# Mutational analysis of a nanobody designed against a transglycosylase SLT domain

The surface covered by the nanobody comprised a short helical stretch, rich in small and nonpolar side chains, and neighbouring loops bearing charged and polar groups. It belonged to a transglycosylase SLT domain-containing protein from Candidatus Sungbacteria, and the sequence used may represent a single domain.

Target: MDVKEFAERTAREAGLRPDLIQNLIRCESEWKLDAKGDNGASYGILQFKAPTFALFSKKYGLEDLEIENPYHQIELASLMIRDGYIIHWKNCGKKLGLIK

Starting nanobody: QVQLQESGGGLVQPGGSLRLSCAASGRTSSIVAMSWFRQAPGKEREFVATAIWGSGKTFYADSVQGRFTVSRDNAKNTVYLQMNSLKPEDTAVYYCAIGTPSSTNDEYDYWGQGTQVTVSS

Computed backbone of the complex, before any changes:
Amino acid sequence: MDVKEFAERTAREAGLRPDLIQNLIRCESEWKLDAKGDNGASYGILQFKAPTFALFSKKYGLEDLEIENPYHQIELASLMIRDGYIIHWKNCGKKLGLIK
Amino acid sequence: QVQLQESGGGLVQPGGSLRLSCAASGRTSSIVAMSWFRQAPGKEREFVATAIWGSGKTFYADSVQGRFTVSRDNAKNTVYLQMNSLKPEDTAVYYCAIGTPSSTNDEYDYWGQGTQVTVSS
């Protein structure tokens, strides 16, 4: 399953607008699967930082997720956004009208 | 809540090695990861390395990959940064930090006071 299609499906399954995660990915990385930001502190299509990825993976009982995997980033982000943790994408969230 | 104290800094010649320590005290049971940062005079603070508590995974900035190793003592709330093949460009104050920063900033919940590393001939 292609990454864009997976992002739409995963958003639907989390009760989010179907294009929400796609728009966030476009803003954060322009769909670059191995993008690095902040001198290597942020990684991937959703620009996760490793401490944040580890904490939320543990919170959801998904400790086998890998930050390098774009599908895992999409899966984890969908749960975080569903549960009100969109603040971890503050700049793009504001640009997209997801954060006041 | 949590206090962080770095130690092990000093003056070293290029090509030399140092080992930094970060000891956590207080309410440490919720620590998920510890990160190292550094800041040279007149420069922005930059990411160096992260150690993940549970999985033992480690992550490094490109500038230190292959030269620095971060590790944790499982019996202690202490993280180490082994710095090998040191270069003058590694001169900075080194900080440890814990927290869950956003994708757009490095706002960590707790920071140590820092330890100076100077690489000079």
């Amino acid at each position: 399953m292609d990454v864009k299609e997976f992002a739409e499906r995963t958003a639907r399954e989390a009760g989010l607008r179907p294009d929400l995660i796609q728009n966030l990915i476009r803003c954060e990385s322009e769909w670059k699967l191995d993008a690095k930001g902040d001198n290597g502190a942020s990684y991937g299509i959703l620009q996760f930082k490793a401490p944040t990825f580890a904490l939320f993976s543990k919170k959801y009982g998904l400790e086998d997720l890998e930050i390098e995997n774009p599908y895992h980033q999409i899966e984890l982000a969908s749960l975080m956004i569903r549960d009100g943790y969109i603040i971890h994408w503050k700049n793009c969230g504001k640009k997209l009208g997801l954060i006041k | 809540q949590v206090q962080l104290q770095e130690s092990g800094g000093g003056l070293v010649q290029p090509g030399g090695s140092l080992r930094l320590s970060c000891a956590a005290s207080g309410r440490t049971s919720s620590i998920v990861a510890m990160s190292w940062f550094r800041q040279a005079p007149g420069k922005e603070r930059e990411f160096v390395a992260t150690a993940i508590w549970g999985s033992g995974k480690t992550f490094y900035a490109d500038s230190v990959q292959g030269r620095f190793t971060v590790s944790r003592d499982n019996a202690k709330n202490t993280v180490y940064l082994q710095m090998n093949s040191l270069k003058p460009e590694d001169t900075a104050v080194y900080y440890c930090a814990i927290g869950t920063p956003s994708s757009t900033n490095d706002e960590y919940d707790y920071w140590g006071q820092g330890t100076q590393v100077t690489v000079s001939s």

All structures and effects on binding described here were predicted by computer, and none was measured. Residues were numbered sequentially along each chain, without an antibody numbering scheme. Every mutation was made in the binder, and each mutant was derived from and compared with the reference, the best design at that point.

## Thr50→Trp, Thr100→Met and Ser102→Ala

In the starting design, Thr50 of CDR2 rested on target Pro51. In CDR3, Thr100 lay against target Thr52 and Leu55, while Ser102 met target His88 and hydrogen-bonded through its backbone to Lys49.

The triple mutant scored level with the reference and was set aside. The binder shifted, and Trp50 spread over target Ala41, Lys49, Ala50 and Pro51, but Met100 only brushed Leu55 and Ala102 had no lasting partner. Gains and losses may have cancelled.

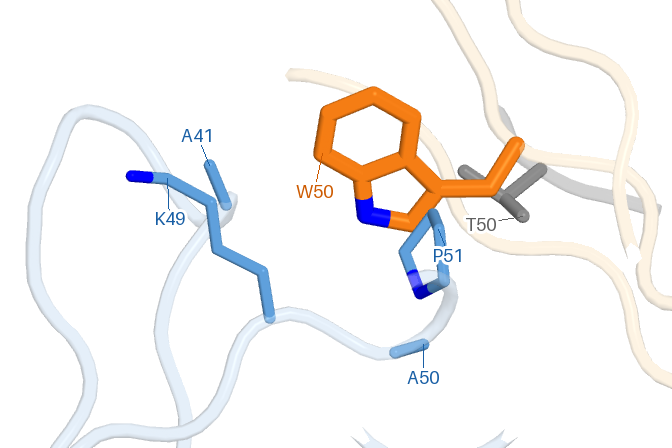
Thr50→Trp beside target Ala41, Lys49, Ala50 and Pro51, with the old side chain in gray, the new one in orange and target residues in blue. In every panel, a dashed line is a polar contact in that particular model; the text follows the consensus of the predictions, so the two can differ.

## Pro101→Glu

Pro101 of CDR3 lay against target Lys49 and Pro51, its backbone hydrogen-bonded to Thr52.

This mutant scored below the reference. Glu101 formed a salt bridge with target Lys58, but the binder moved, giving up the proline's contacts and that of Thr100 with target Leu55. The new ion pair apparently did not repay those losses.

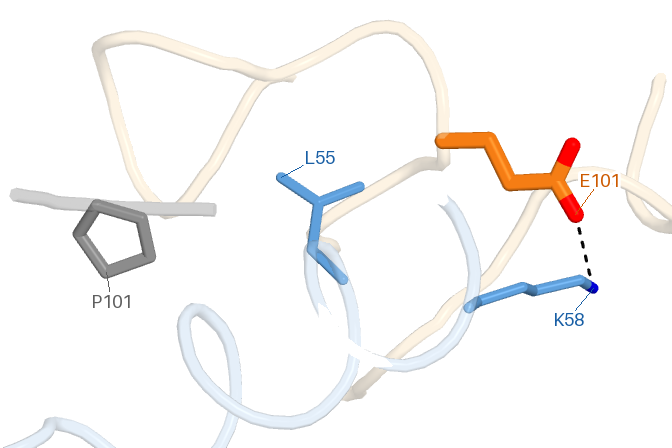
Pro101→Glu near target Leu55 and Lys58, with the old binder superimposed on the new pose.

## Lys57→Arg, Gly99→Leu and Asn105→Glu

Lys57 of CDR2 skimmed target Leu65, Glu66 and Glu68. In CDR3, Gly99 hardly reached target Pro51, and the backbone of Asn105 hydrogen-bonded to target Lys49.

Together the mutations scored above the reference, and the mutant replaced it. In an altered pose, Arg57 paired with target Glu68 and Leu99 covered target Pro51 and Leu55, while Glu105 only grazed Ile87. Binder Ile52 also reached Pro51, and binder Glu107 bridged to Lys49. Covering nonpolar surface and pairing charges plausibly helped, although no single mutation could be credited.

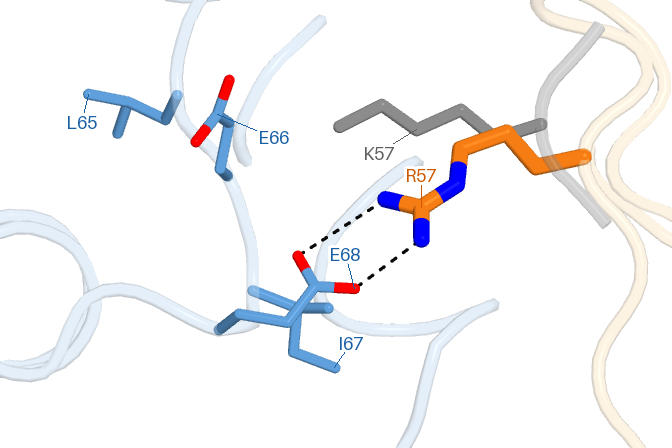
Lys57→Arg beside target Leu65, Glu66, Ile67 and Glu68.

## Thr50→Asp and Tyr108→Asn

Thr50 and the CDR3 residue Tyr108 both bordered target Pro51.

The score fell below that of the reference. Asp50 stayed against the proline, whereas Asn108 made no persistent contact. A carboxylate beside a nonpolar ring is costly to strip of water, which may explain the decline, as may removal of the tyrosine.

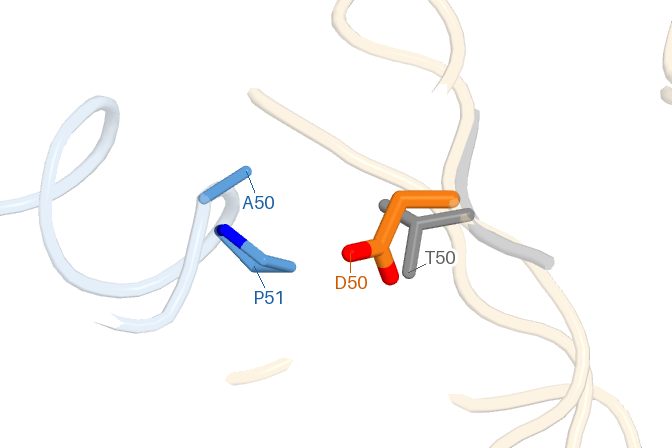
Thr50→Asp next to target Ala50 and Pro51.

## Phe59→Leu and Glu107→Pro

Phe59 of CDR2 covered target Ala50 and Ile67, and Glu107 of CDR3 formed a salt bridge with target Lys49.

This pair scored far below the reference, and the binder could not be placed reliably. Leucine offers less surface than phenylalanine, while proline removes the charge and constrains the backbone. Either could have been responsible.

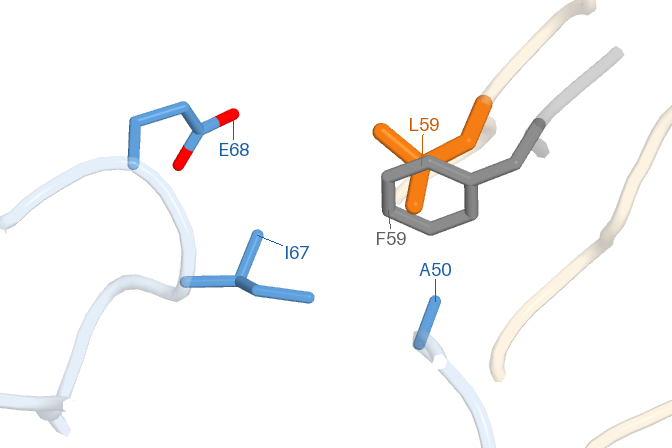
Phe59→Leu near target Ala50, Ile67 and Glu68.

## Val32→Thr

Val32 of CDR1 sat against target Ala54 and Leu55.

Although similar in shape, threonine scored below the reference. It made only glancing contact with target Leu55 and Lys58. Binder Ile52 left target Pro51, and Asp106 replaced Glu107 as the partner of target Lys49. Exchanging a methyl group for a hydroxyl probably suited this hydrophobic helix face poorly.

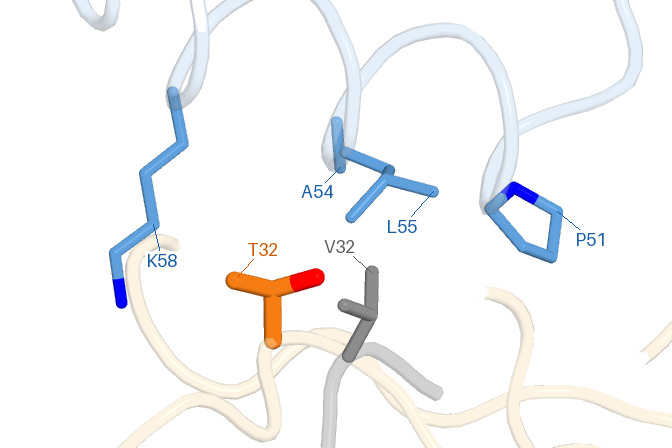
Val32→Thr with target Pro51, Ala54, Leu55 and Lys58.

## Phe59→Glu and Leu99→Phe

Phe59 lay over target Ala50 and Ile67, and Leu99 over target Pro51 and Leu55.

The mutant scored far below the reference. Phe99 kept the leucine's partners and added target Thr52, but Glu59 lost the nonpolar contacts and approached the equally negative target Glu68. Repulsion and lost packing at position 59 were the likelier causes, though the phenylalanine may have contributed.

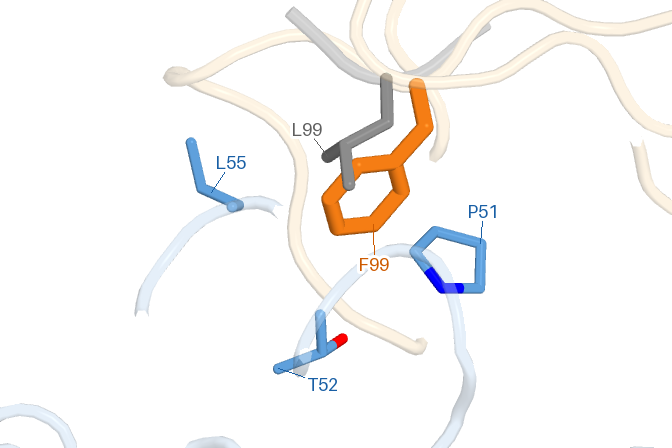
Leu99→Phe against target Pro51, Thr52 and Leu55.

## Leu99→Asp and Glu105→Lys

Leu99 covered target Pro51 and Leu55, whereas Glu105 had only slight contact with target Ile87.

These mutations scored far below the reference and yielded no trustworthy arrangement of the complex. Aspartate would put a charge on a hydrophobic patch, and lysine would add positive charge to a loop near target Lys49. Their effects could not be separated.

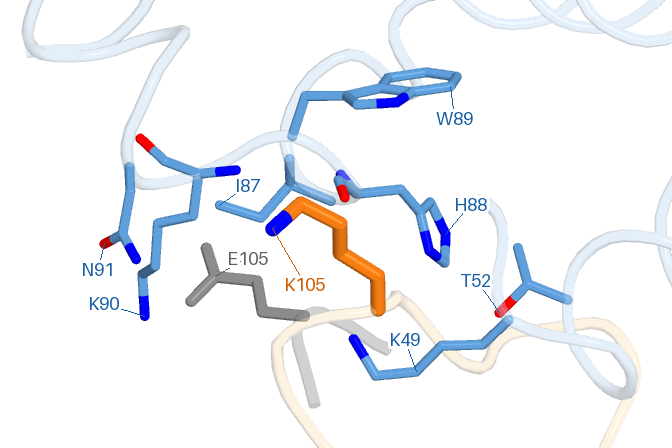
Glu105→Lys, with the mutant superimposed on the earlier pose, near target Lys49, Ile87, His88 and Lys90.

## Pro101→Glu and Asp106→Gly

In the current reference, Pro101 merely skirted target Leu55 and Lys59, and Asp106, also in CDR3, had no consistent partner.

The double mutant scored above the reference and was carried forward. Glu101 bridged to target Lys58, and Gly106 lightly approached target Thr52, Leu55, Phe56 and His88. The backbones of binder Asp62, Ser103 and Glu105 gained hydrogen bonds to target Asn39, Lys59 and His88, respectively, although Glu107 released target Lys49 and Tyr108 drew back from Pro51.

Pro101→Glu had scored poorly alone, but at that stage the proline had substantial contacts to lose. Here it had little, and glycine may also have let the loop adjust.

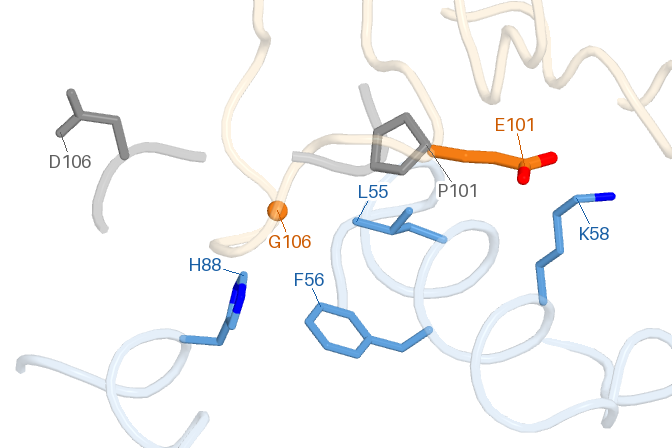
Pro101→Glu and Asp106→Gly with target Leu55, Phe56, Lys58 and His88.

## Ala33→Leu and Phe59→Trp

Ala33 of CDR1 abutted target Pro51, and Phe59 rested on target Ala50 and Ile67.

With both enlarged, the mutant scored far below the reference, and its position on the target was uncertain. Crowding at either closely fitted site was a plausible cause.

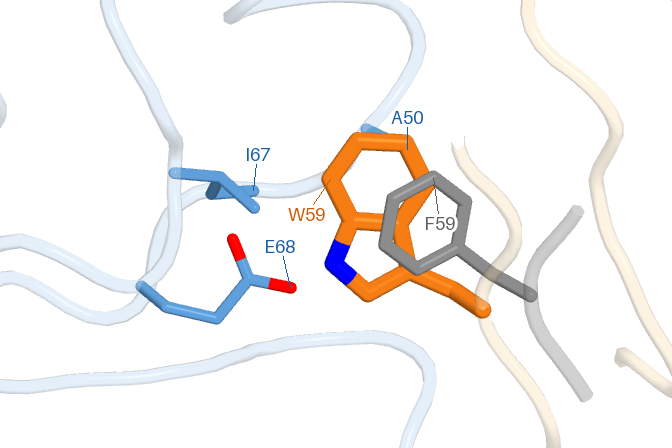
Phe59→Trp near target Ala50, Ile67 and Glu68.

## Ile52→Leu

Ile52 of CDR2 contacted target Ala50, Pro51 and Ala54.

The score was essentially unchanged, and isoleucine was retained. Leu52 kept both alanines but not the proline, suggesting that hydrophobic bulk mattered more here than exact branching.

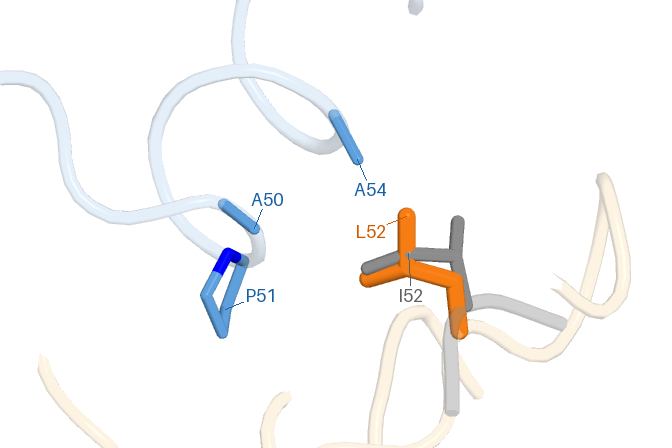
Ile52→Leu against target Ala50, Pro51 and Ala54.

## Thr50→Asn and Gly106→His

Thr50 adjoined target Pro51, while Gly106 lay loosely near target Thr52, Leu55, Phe56 and His88.

This combination scored below the reference. Asn50 remained on the proline, but His106 found no stable partner. Binder Ile52 lost target Ala54, and Ser103 lost its bond to target Lys59. A more polar group beside Pro51 or reduced loop freedom could each account for the result.

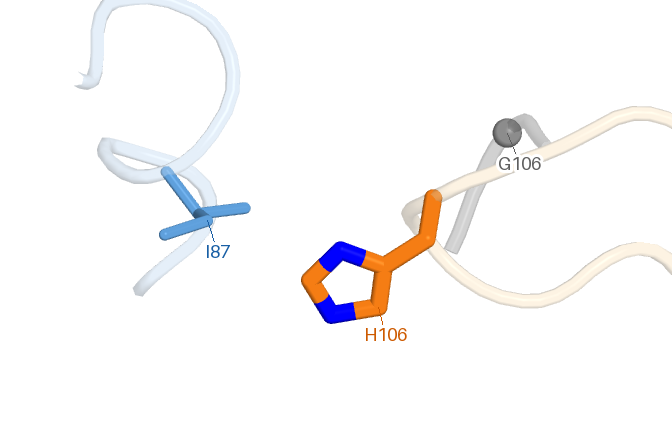
Gly106→His near target Ile87, with the old binder superimposed on the new pose.

## Ala33→Ile, Thr104→Ile and Glu105→Leu

Ala33 touched target Pro51. In CDR3, Thr104 grazed target Phe56 and Tyr85, and the backbone of Glu105 bonded to target His88.

The mutant scored far below the reference, with no dependable binding mode. This echoed the earlier mutant that enlarged Ala33, consistent with limited room there, but the two hydrophobic CDR3 mutations might equally have disturbed the loop.

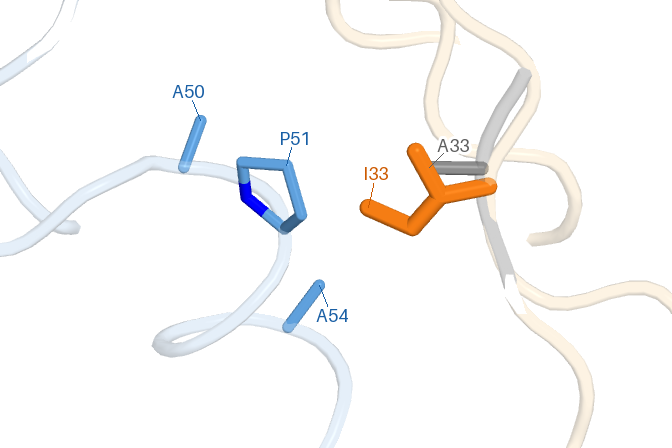
Ala33→Ile beside target Ala50, Pro51 and Ala54.

## Tyr108→Arg

By this stage Tyr108 had only marginal contact with target Pro51.

Arginine scored on a par with the reference and was not adopted. It had no regular partner, and the bond from binder Ser103 to target Lys59 disappeared. Neither that bond nor the tyrosine appeared to contribute much in this background.

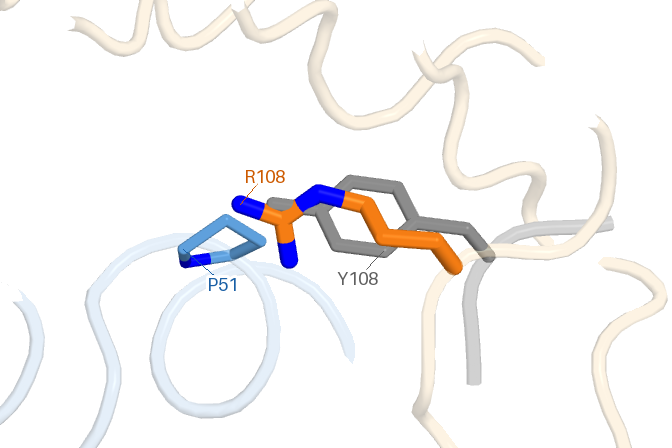
Tyr108→Arg near target Pro51.

## Arg57→Lys

Arg57 formed a salt bridge with target Glu68.

The reversion scored about the same as the reference, which kept its arginine. Lys57 preserved the bridge, although framework Glu46 lost its hydrogen bond to target Asn39. Either positive side chain seemed adequate.

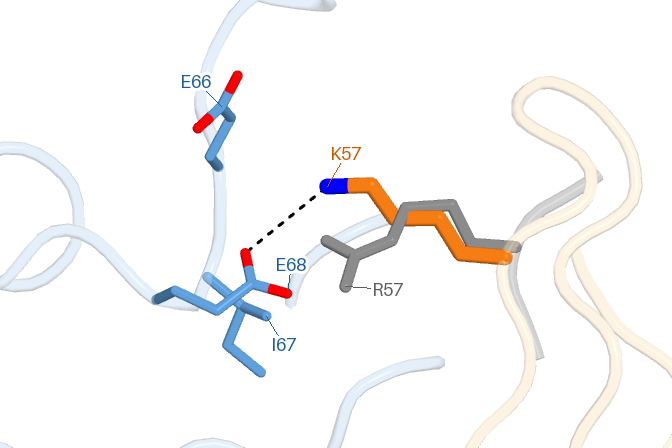
Arg57→Lys with target Glu66, Ile67 and Glu68.

## Arg57→Leu, Glu101→Asp and Gly106→Asp

Arg57 and Glu101 were paired with target Glu68 and Lys58, respectively, and Gly106 hovered near target His88 and the helix.

The three mutations scored below the reference. Asp101 maintained its salt bridge and Asp106 hydrogen-bonded to target His88, but Leu57 was left without a partner. Bonds from binder Glu46 to target Asn39 and from Glu105 to His88 also vanished. Losing the charge pair at position 57 was a likely contributor, though it was not tested alone.

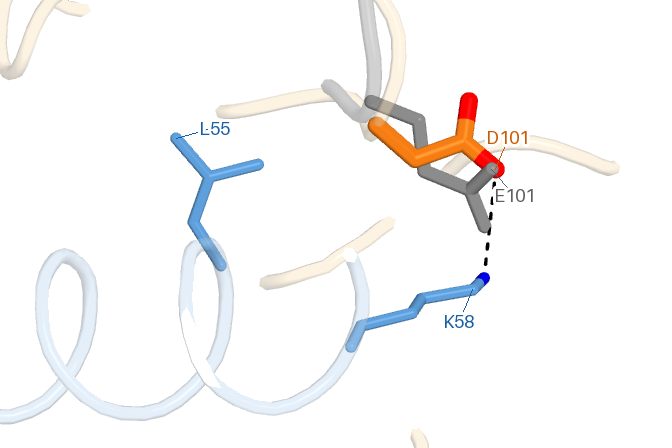
Glu101→Asp beside target Leu55 and Lys58.

## Ser103→Tyr

Ser103 of CDR3 hydrogen-bonded through its backbone to target Lys59.

This single mutation scored above the reference and was kept. Tyr103 itself only brushed target Leu55, but neighbouring Thr104 settled against target Phe56 and Tyr85 and took over from Glu105 the backbone bond to His88. The bond between binder Asp62 and target Asn39 was lost. The benefit was probably indirect, arising from a better-seated loop.

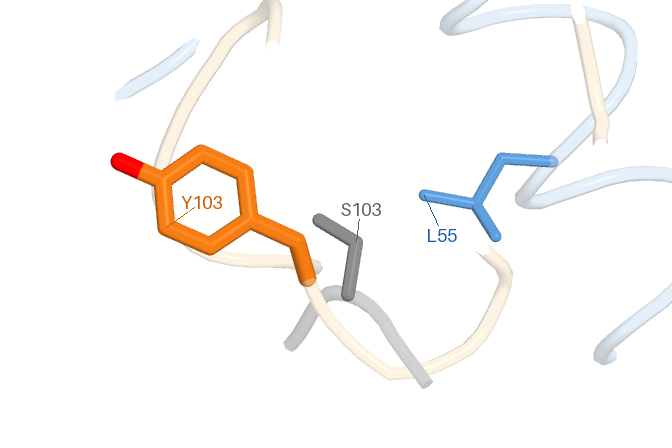
Ser103→Tyr near target Leu55.

## Arg57→Lys, Glu101→Pro and Glu105→Asn

Arg57 bridged to target Glu68 and Glu101 to target Lys58, while Glu105 skimmed target Tyr85, Ile87 and His88.

Restoring these starting residues gave a score far below the reference. Lys57, Pro101 and Asn105 made only faint contact with target Glu66, Leu55 and Ile87, respectively. Both salt bridges were gone, as was one between binder Glu107 and target Lys49, which had re-formed in the reference. Because lysine alone had been tolerated earlier, the loss of CDR3 acids was the more likely cause.

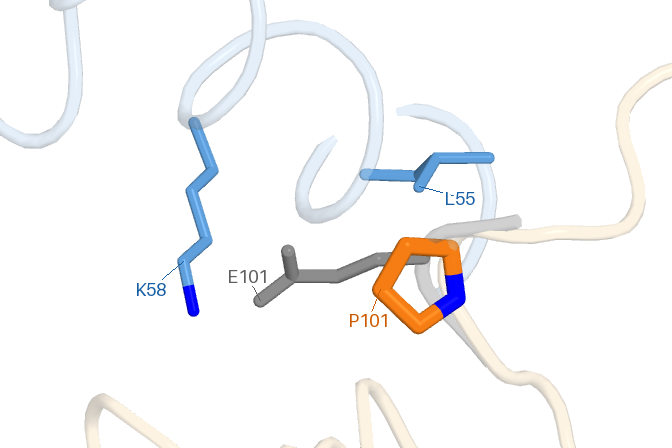
Glu101→Pro beside target Leu55 and Lys58.

## The resulting design

The best design was the Ser103→Tyr mutant, which also carried Lys57→Arg, Gly99→Leu, Pro101→Glu, Asn105→Glu and Asp106→Gly. It scored far above the starting nanobody, and its interface was predicted with confidence.

Final nanobody: QVQLQESGGGLVQPGGSLRLSCAASGRTSSIVAMSWFRQAPGKEREFVATAIWGSGRTFYADSVQGRFTVSRDNAKNTVYLQMNSLKPEDTAVYYCAILTESYTEGEYDYWGQGTQVTVSS

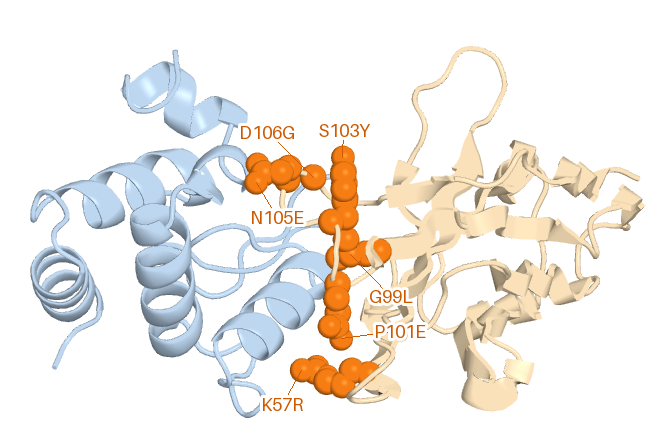
The final complex, with the target in pale blue, the binder in pale orange and side chains differing from the start as orange spheres.

## What the predictions favored

The predictions favored a closely fitted, largely nonpolar cover over target Ala50, Pro51, Ala54, Leu55 and Ile67. The binder supplied it with valine at 32, alanine at 33, threonine at 50, isoleucine or leucine at 52, phenylalanine at 59 and leucine at 99.

Complementary charges surrounded this core: arginine or lysine at binder position 57 for target Glu68, and acids at 101 and 107 for target Lys58 and Lys49. Tyr103 was favored with Thr104 seated against target Phe56, Tyr85 and His88, and Gly106 may have eased the loop's fit. The unmutated framework added Asp62 against target Lys36, Glu46 against Asn39, and Phe47 over Gly40 and Ala41.

The predictions argued against more polar side chains at binder positions 32, 50 and 99, enlargement of Ala33, replacement of Phe59 and removal of the salt bridges. Of these, only Val32→Thr was tested alone, so the others remained inferences from combined mutations. A new salt bridge was not sufficient in itself, since glutamate at 101 was favored only in a later background, alongside Gly106, where the proline it replaced had little contact to lose.